Substitutions in a minibinder against a Kandleria YopX domain protein

The target is a YopX protein domain-containing protein from Kandleria.

Target sequence: MKYYYDDHILTWPDHFVICDEDGNQVFEVSCKLSIGHVMTISSSEGKRVLSDTISSWLPAFKISEEDKEIGVMKRVFSLRFEKYDFLFHGLYVRGDFLDSNYDIMKAGQCVGHYEVVNNRIIINTDDLDVITFVLGIEALKSLR

Starting binder sequence: MLSKEERKRLFDKKFGGGDNLIERMKKTLEENGFKINDDLEIVEFPEDPAEYIEAFDYYYENVR

A model of the two together, with the target as the first chain:
């Protein structure tokens, strides 16, 4: 199934909705800056929160649901190459997440696709954890 | 967000050119309060690392 929102670089604060193919709102995303960066992702299934894990200098987001940590997505500063650790349901990127399109993989299978078309971001997936994962990538990208 | 040119200036200022770049980067970072593990990953930052972070973005896109 395809999910849509307007192409933009996340800001702090920010607010937008993610719609399905029929234009129905499925997710509401709220970004705030206070002591740290906090993104709230709300849907009929519940609420997930991405928040800074340690300090403002290390781009790192803890992913929480009902105040329980369910993942971490962070940048690692390696002297060898640019590195990111995505520790969320075994999801990983095939391609370059800095490009206008990439695949989301799980256990060697493609479970989602991200692309930018006509100033719209399109996420194609049947796994709603992919929405959280993409938004975690976008949060990290916004701090680069 | 700094431009590529500004990031290049910071990279050259902090790390310079020449041979053995990774070894020089490691030494410079450690002398300025960073801690680096055996896998060559930064595990601790000093109080104000911002210019080094900008230099790393240039490094990743243009050098490495």
């Amino acid at each position: 199934m395809k999910y849509y929102y307007d192409d933009h670089i996340l800001t702090w604060p920010d607010h937008f909705v993610i719609c399905d193919e029929d234009g129905n709102q499925v997710f509401e995303v709220s970004c705030k800056l206070s002591i740290g960066h906090v993104m709230t992702i709300s849907s009929s299934e519940g609420k997930r929160v991405l928040s800074d894990t340690i300090s403002s200098w290390l781009p790192a987001f803890k992913i929480s649901e009902e105040d329980k940590e369910i993942g971490v997505m962070k940048r690692v500063f390696s002297l060898r190459f640019e590195k990111y650790d995505f520790l969320f349901h075994g999801l990983y990127v095939r391609g370059d997440f800095l490009d206008s399109n990439y695949d989301i993989m799980k256990a060697g299978q493609c479970v989602g696709h991200y692309e930018v078309v006509n100033n719209r971001i399109i996420i194609n997936t049947d796994d709603l954890d992919v929405i959280t994962f993409v938004l975690g990538i976008e949060a990290l990208k916004s701090l680069r | 967000m700094l431009s590529k040119e500004e990031r290049k200036r910071l990279f050259d200022k902090k790390f310079g050119g020449g041979d053995n770049l990774i070894e020089r980067m490691k030494k410079t970072l450690e002398e300025n309060g960073f801690k680096i593990n055996d896998d060559l990953e930064i595990v601790e930052f000093p109080e104000d690392p911002a210019e080094y972070i900008e230099a790393f973005d240039y490094y990743y896109e243009n050098v490495r």

All structures here are computed, so every effect on binding is a prediction rather than a measurement.

The Ile22Phe/Asp57Glu mutant is predicted to bind more weakly than the starting binder, which serves as the template until a mutant improves on it. In helix 2, Phe22 keeps the contact with target Leu79 and also reaches target Arg80, while Glu57 in helix 3 preserves the salt bridge to target Arg75. Binder Ile42 gains a contact with Leu79, but binder Tyr59 stops packing against it, and binder Phe45 leaves target Leu58.

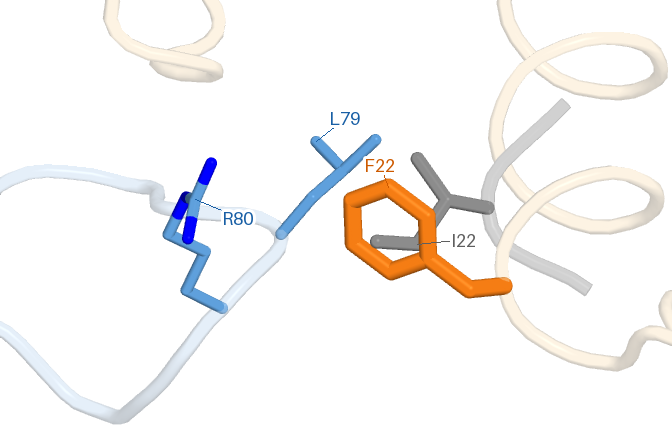
Ile22Phe beside target Leu79 and Arg80, with the old side chain in gray, the new one in orange and target residues in blue. Throughout, dashed lines are the polar contacts of just the one model drawn; the text goes by what most predictions agree on, which may be fewer bonds.

Ile22Leu/Asp57Glu is predicted to be neutral, and the template stays. Leu22 rests on target Leu79 as isoleucine did, and the salt bridge to target Arg75 persists. Since the previous mutant differs only at position 22, the aromatic ring appears to fit less well there than an aliphatic chain.

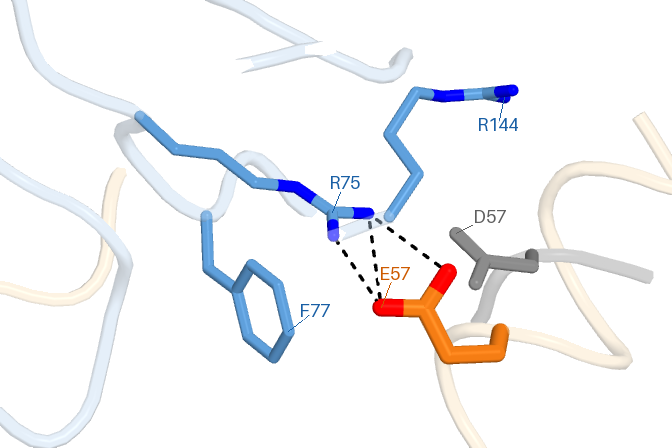
Asp57Glu with target Arg75, Phe77 and Arg144.

Met1Leu/Asp57Val gives a poorer predicted binder. The N-terminal methionine only grazed target Arg144, and leucine makes no lasting contact. Valine cannot form the salt bridge to target Arg75, and binder Arg64 also loses its hydrogen bond to the backbone of target Arg80. The missing charge is a plausible cause, although the two substitutions are not separated.

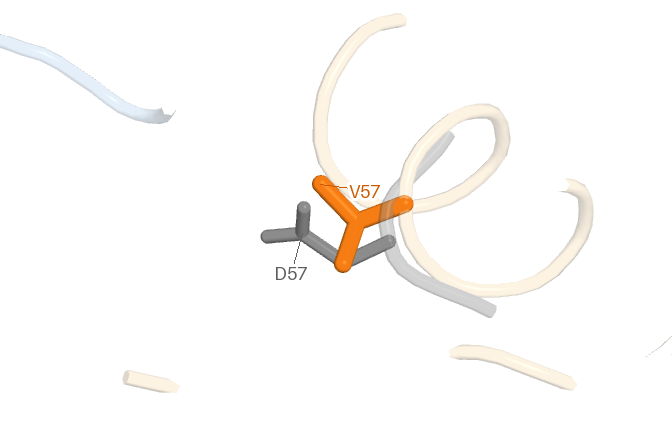
Asp57Val, with the old binder superposed on the new pose and no target residue near enough to draw.

Met25Lys is predicted to be strongly deleterious. This helix 2 methionine makes only glancing contact with target Leu79, yet the mutant has no reliably modeled binding mode. Methionine may support the nonpolar packing around that leucine, where a charge would be costly.

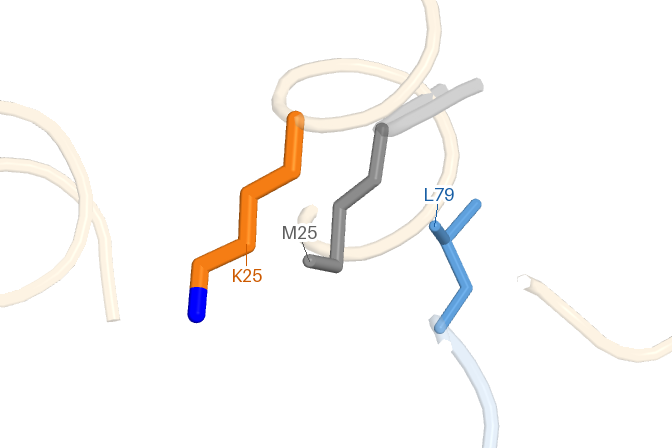
Met25Lys near target Leu79, with the mutant superposed on the template's pose.

With Pro49Val/Phe56Ile, the design is predicted to bind much worse. Both positions lie in helix 3, where Pro49 met target Trp57 and Phe56 spanned target Phe77 and Leu79. The mutant cannot be placed with confidence. Isoleucine may be too short to cover both partners, but either substitution could contribute.

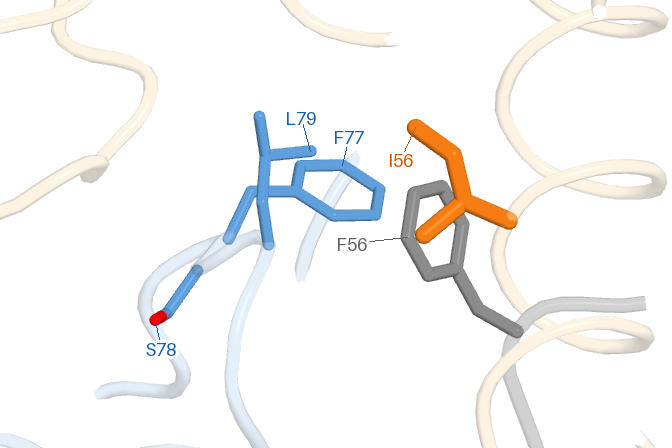
Phe56Ile with target Phe77, Ser78 and Leu79.

Asp48Leu/Tyr60His is predicted to be harmful. The loop residue Asp48 only brushed target Trp57, whereas Tyr60 in helix 3 lay against target Phe77, Phe81 and Glu82 and hydrogen-bonded to the backbone of target Ser78. The new pose is uncertain, though the smaller histidine would probably struggle to do both jobs.

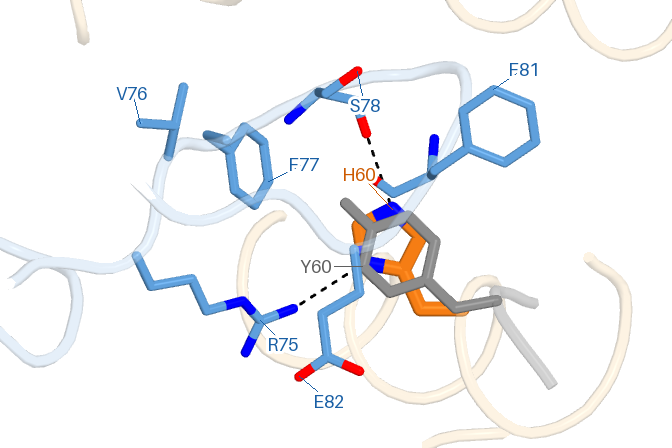
Tyr60His with target Arg75, Val76, Phe77, Ser78, Phe81 and Glu82.

Pro49Val alone is predicted to bind worse. Valine still touches target Trp57, and binder Glu41 adds packing against target Lys83, so the contacts do not explain the decline. A β-branched residue may sit poorly at this end of helix 3. The decline is smaller than with Pro49Val/Phe56Ile, implying that replacing Phe56 carries its own cost.

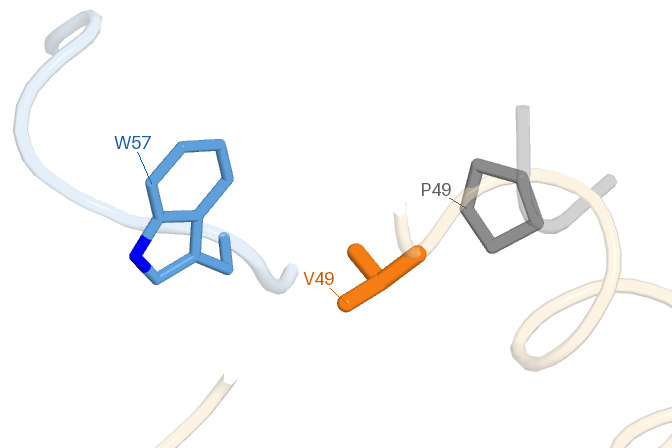
Pro49Val beside target Trp57.

Met25Ile yields a far poorer predicted binder, with no dependable pose. Isoleucine keeps the site near target Leu79 nonpolar, so charge cannot be the whole explanation at this position. The lysine and isoleucine results together suggest a need for a chain that is both uncharged and flexible, perhaps for the binder's own packing.

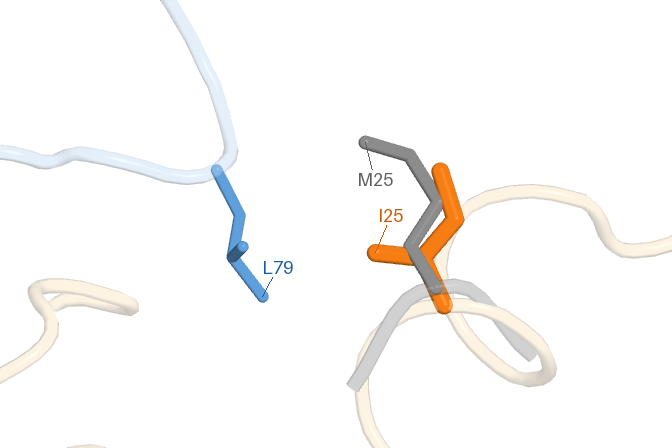
Met25Ile beside target Leu79.

Leu40Phe/Asp48Asn is predicted to bind far more weakly, and its placement is unresolved. In the template, the loop residue Leu40 forms a main-chain hydrogen bond with target Leu79 and leans on target Arg80. A bulkier ring could disturb that pairing, although the loss of Asp48's charge near target Trp57 may also matter.

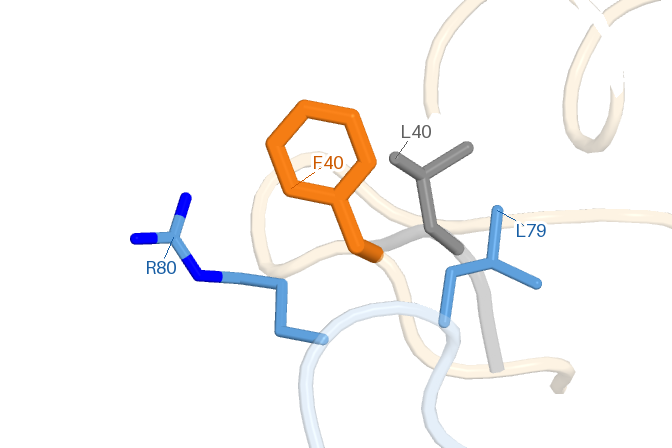
Leu40Phe with target Leu79 and Arg80.

For Glu61Tyr, the predicted effect is severely deleterious. Glu61 in helix 3 makes only marginal contact with target Arg144, and the mutant has no trustworthy pose, so contacts say little about the cause. An acid may suit the nearby target arginines better than a large neutral ring does.

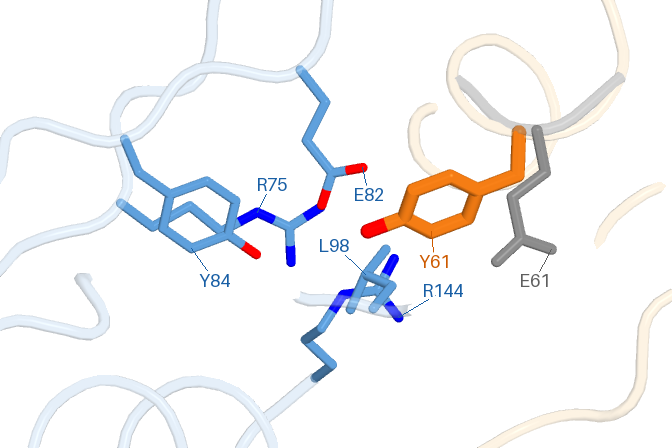
Glu61Tyr superposed on the template's pose, with target Arg75, Glu82, Tyr84, Leu98 and Arg144.

Tyr59Glu is predicted to be very harmful. This helix 3 tyrosine both packs against target Leu79 and hydrogen-bonds to its backbone, and no convincing complex emerges without it. Glutamate offers neither the ring nor the hydroxyl, and would presumably put a charge against a nonpolar side chain.

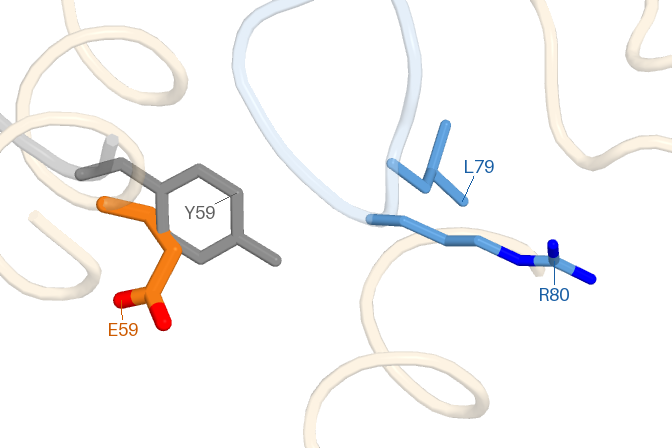
Tyr59Glu with target Leu79 and Arg80.

The Lys26Glu/Tyr60Gln mutant is a much poorer predicted binder, again without a settled pose. Lys26 in helix 2 lay along target Leu79, probably through its methylene groups, and glutamate shortens that chain while reversing its charge. Glutamine at position 60 can hydrogen-bond but has no ring to offer target Phe77 and Phe81. Their separate effects are unknown.

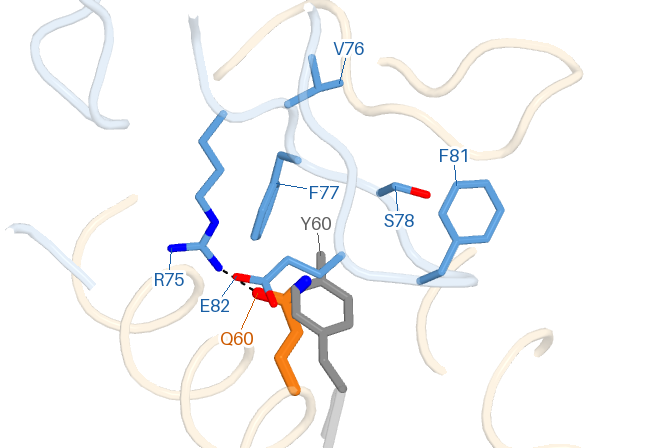
Tyr60Gln with target Arg75, Val76, Phe77, Ser78, Phe81 and Glu82.

Lys26Trp is predicted to bind much more weakly. The lysine's contact with target Leu79 gives way to an uncertain binding mode, so added hydrophobic bulk is not enough here. A slender, positively charged chain may fit this site better than either an indole or an acid.

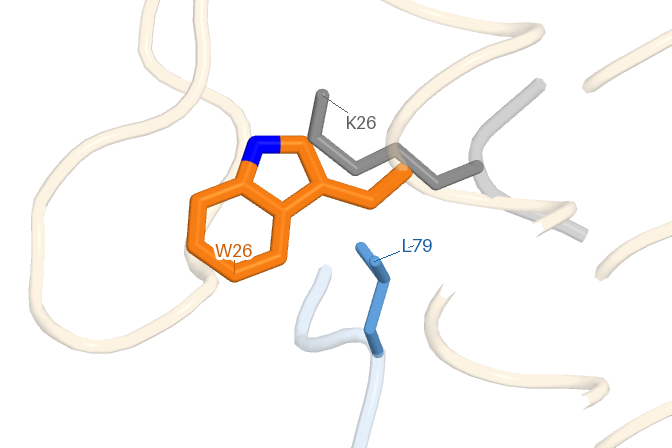
Lys26Trp beside target Leu79.

Asp57Glu alone is predicted to be beneficial and becomes the template. The salt bridge to target Arg75 remains, binder Glu41 gains packing against target Lys83, and binder Phe45 loses contact with target Phe77. The extra methylene may let the carboxylate meet the arginine with less strain. In hindsight, both substitutions at Ile22 appear to have masked this benefit.

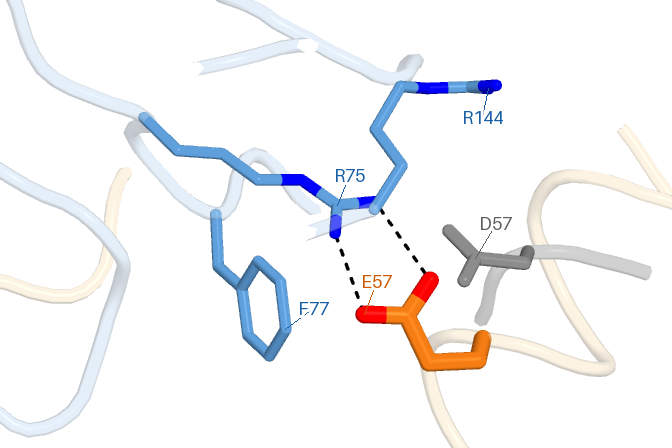
Asp57Glu with target Arg75, Phe77 and Arg144.

Against the new template, Tyr60Ile is predicted to bind far worse. Isoleucine merely skims target Arg75, giving up the hydrogen bond to target Ser78 and the packing on target Phe77, Phe81 and Glu82. Binder Lys26 and Ile36 also release target Leu79, and binder Phe45 shifts from target Leu58 to Phe77, while binder Phe56 picks up Ser78. Alongside the histidine and glutamine mutants, this suggests that the site needs both tyrosine's ring and its hydroxyl.

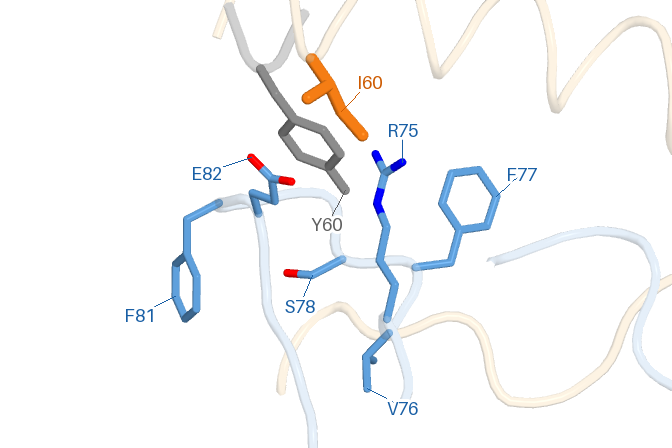
Tyr60Ile with target Arg75, Val76, Phe77, Ser78, Phe81 and Glu82.

Phe45Leu/Phe56Glu is predicted to be highly deleterious and leaves the pose in doubt. The loop residue Phe45 covered target Trp57 and Leu58, and Phe56 covered target Phe77 and Leu79. Both rings are removed at once, and a carboxylate is likely to be especially ill suited to the nonpolar site at position 56.

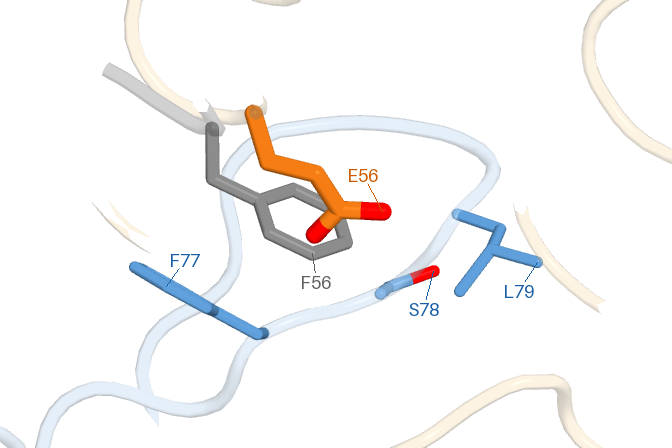
Phe56Glu superposed on the template's pose, with target Phe77, Ser78 and Leu79.

Ile42Val/Pro49Ala is predicted to bind more tightly, and both substitutions join Glu57 in the template. Val42, in a loop, retains the main-chain hydrogen bond and packing with target Phe77, and Ala49 still meets target Trp57. Binder Phe34 and Phe45 now contact Phe77, while binder Tyr60 leaves it, Ile22 leaves target Leu79 and Phe45 leaves target Leu58. Smaller side chains may let the binder settle differently around Phe77, but neither substitution can be credited alone.

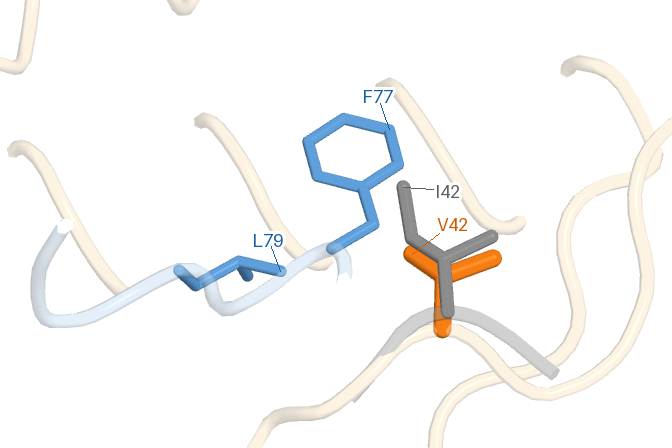
Ile42Val with target Phe77 and Leu79.

Lys14Phe/Val63Leu gives a better predicted binder and is carried forward. Position 14 in helix 1 has no persistent target contact with either side chain. In helix 3, Leu63 reaches target Phe81, which valine did not, and binder Arg64 gains a salt bridge with target Asp96. The longer nonpolar chain is the more direct explanation, although an effect of Phe14 on the binder's fold cannot be excluded.

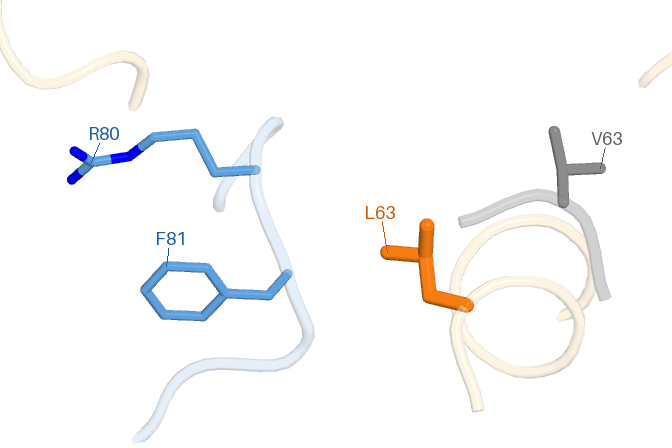
Val63Leu with target Arg80 and Phe81, with the old binder superposed on the new pose.

The best design is therefore Lys14Phe/Ile42Val/Pro49Ala/Asp57Glu/Val63Leu, which has a confidently modeled interface and is predicted to bind far better than the starting binder.

Final binder sequence: MLSKEERKRLFDKFFGGGDNLIERMKKTLEENGFKINDDLEVVEFPEDAAEYIEAFEYYYENLR

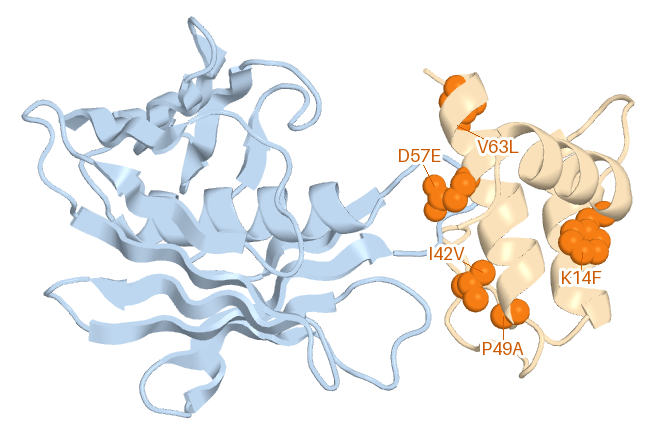
The final complex, with the target in pale blue, the binder in pale orange and the substituted side chains as orange spheres.

The predictions favor a binder that encloses the target loop from Phe77 to Phe81. Target Leu79 is met by binder Lys26, Leu29, Ile36, Phe56 and Tyr59, and target Phe77 by binder Phe34, Val42, Phe45, Ile53 and Phe56. Binder positions 40 and 42 pair with the loop's backbone, and tyrosines at 59 and 60 combine packing with further hydrogen bonds to it. Compact residues at 42 and 49, tested together, are favored, as is leucine at 63 against target Phe81, tested with Phe14. Around this core, binder Glu57, Glu41 and Arg64 complement target Arg75, Lys83 and Asp96.

The predictions argue against removing the aromatic rings at binder positions 56, 59 and 60 or the acid at 57, and against bulky rings at 22, 26 and 61 or valine at 49. They also favor keeping Met25 and Glu61, whose slight contact with the target understates how sensitive these positions are.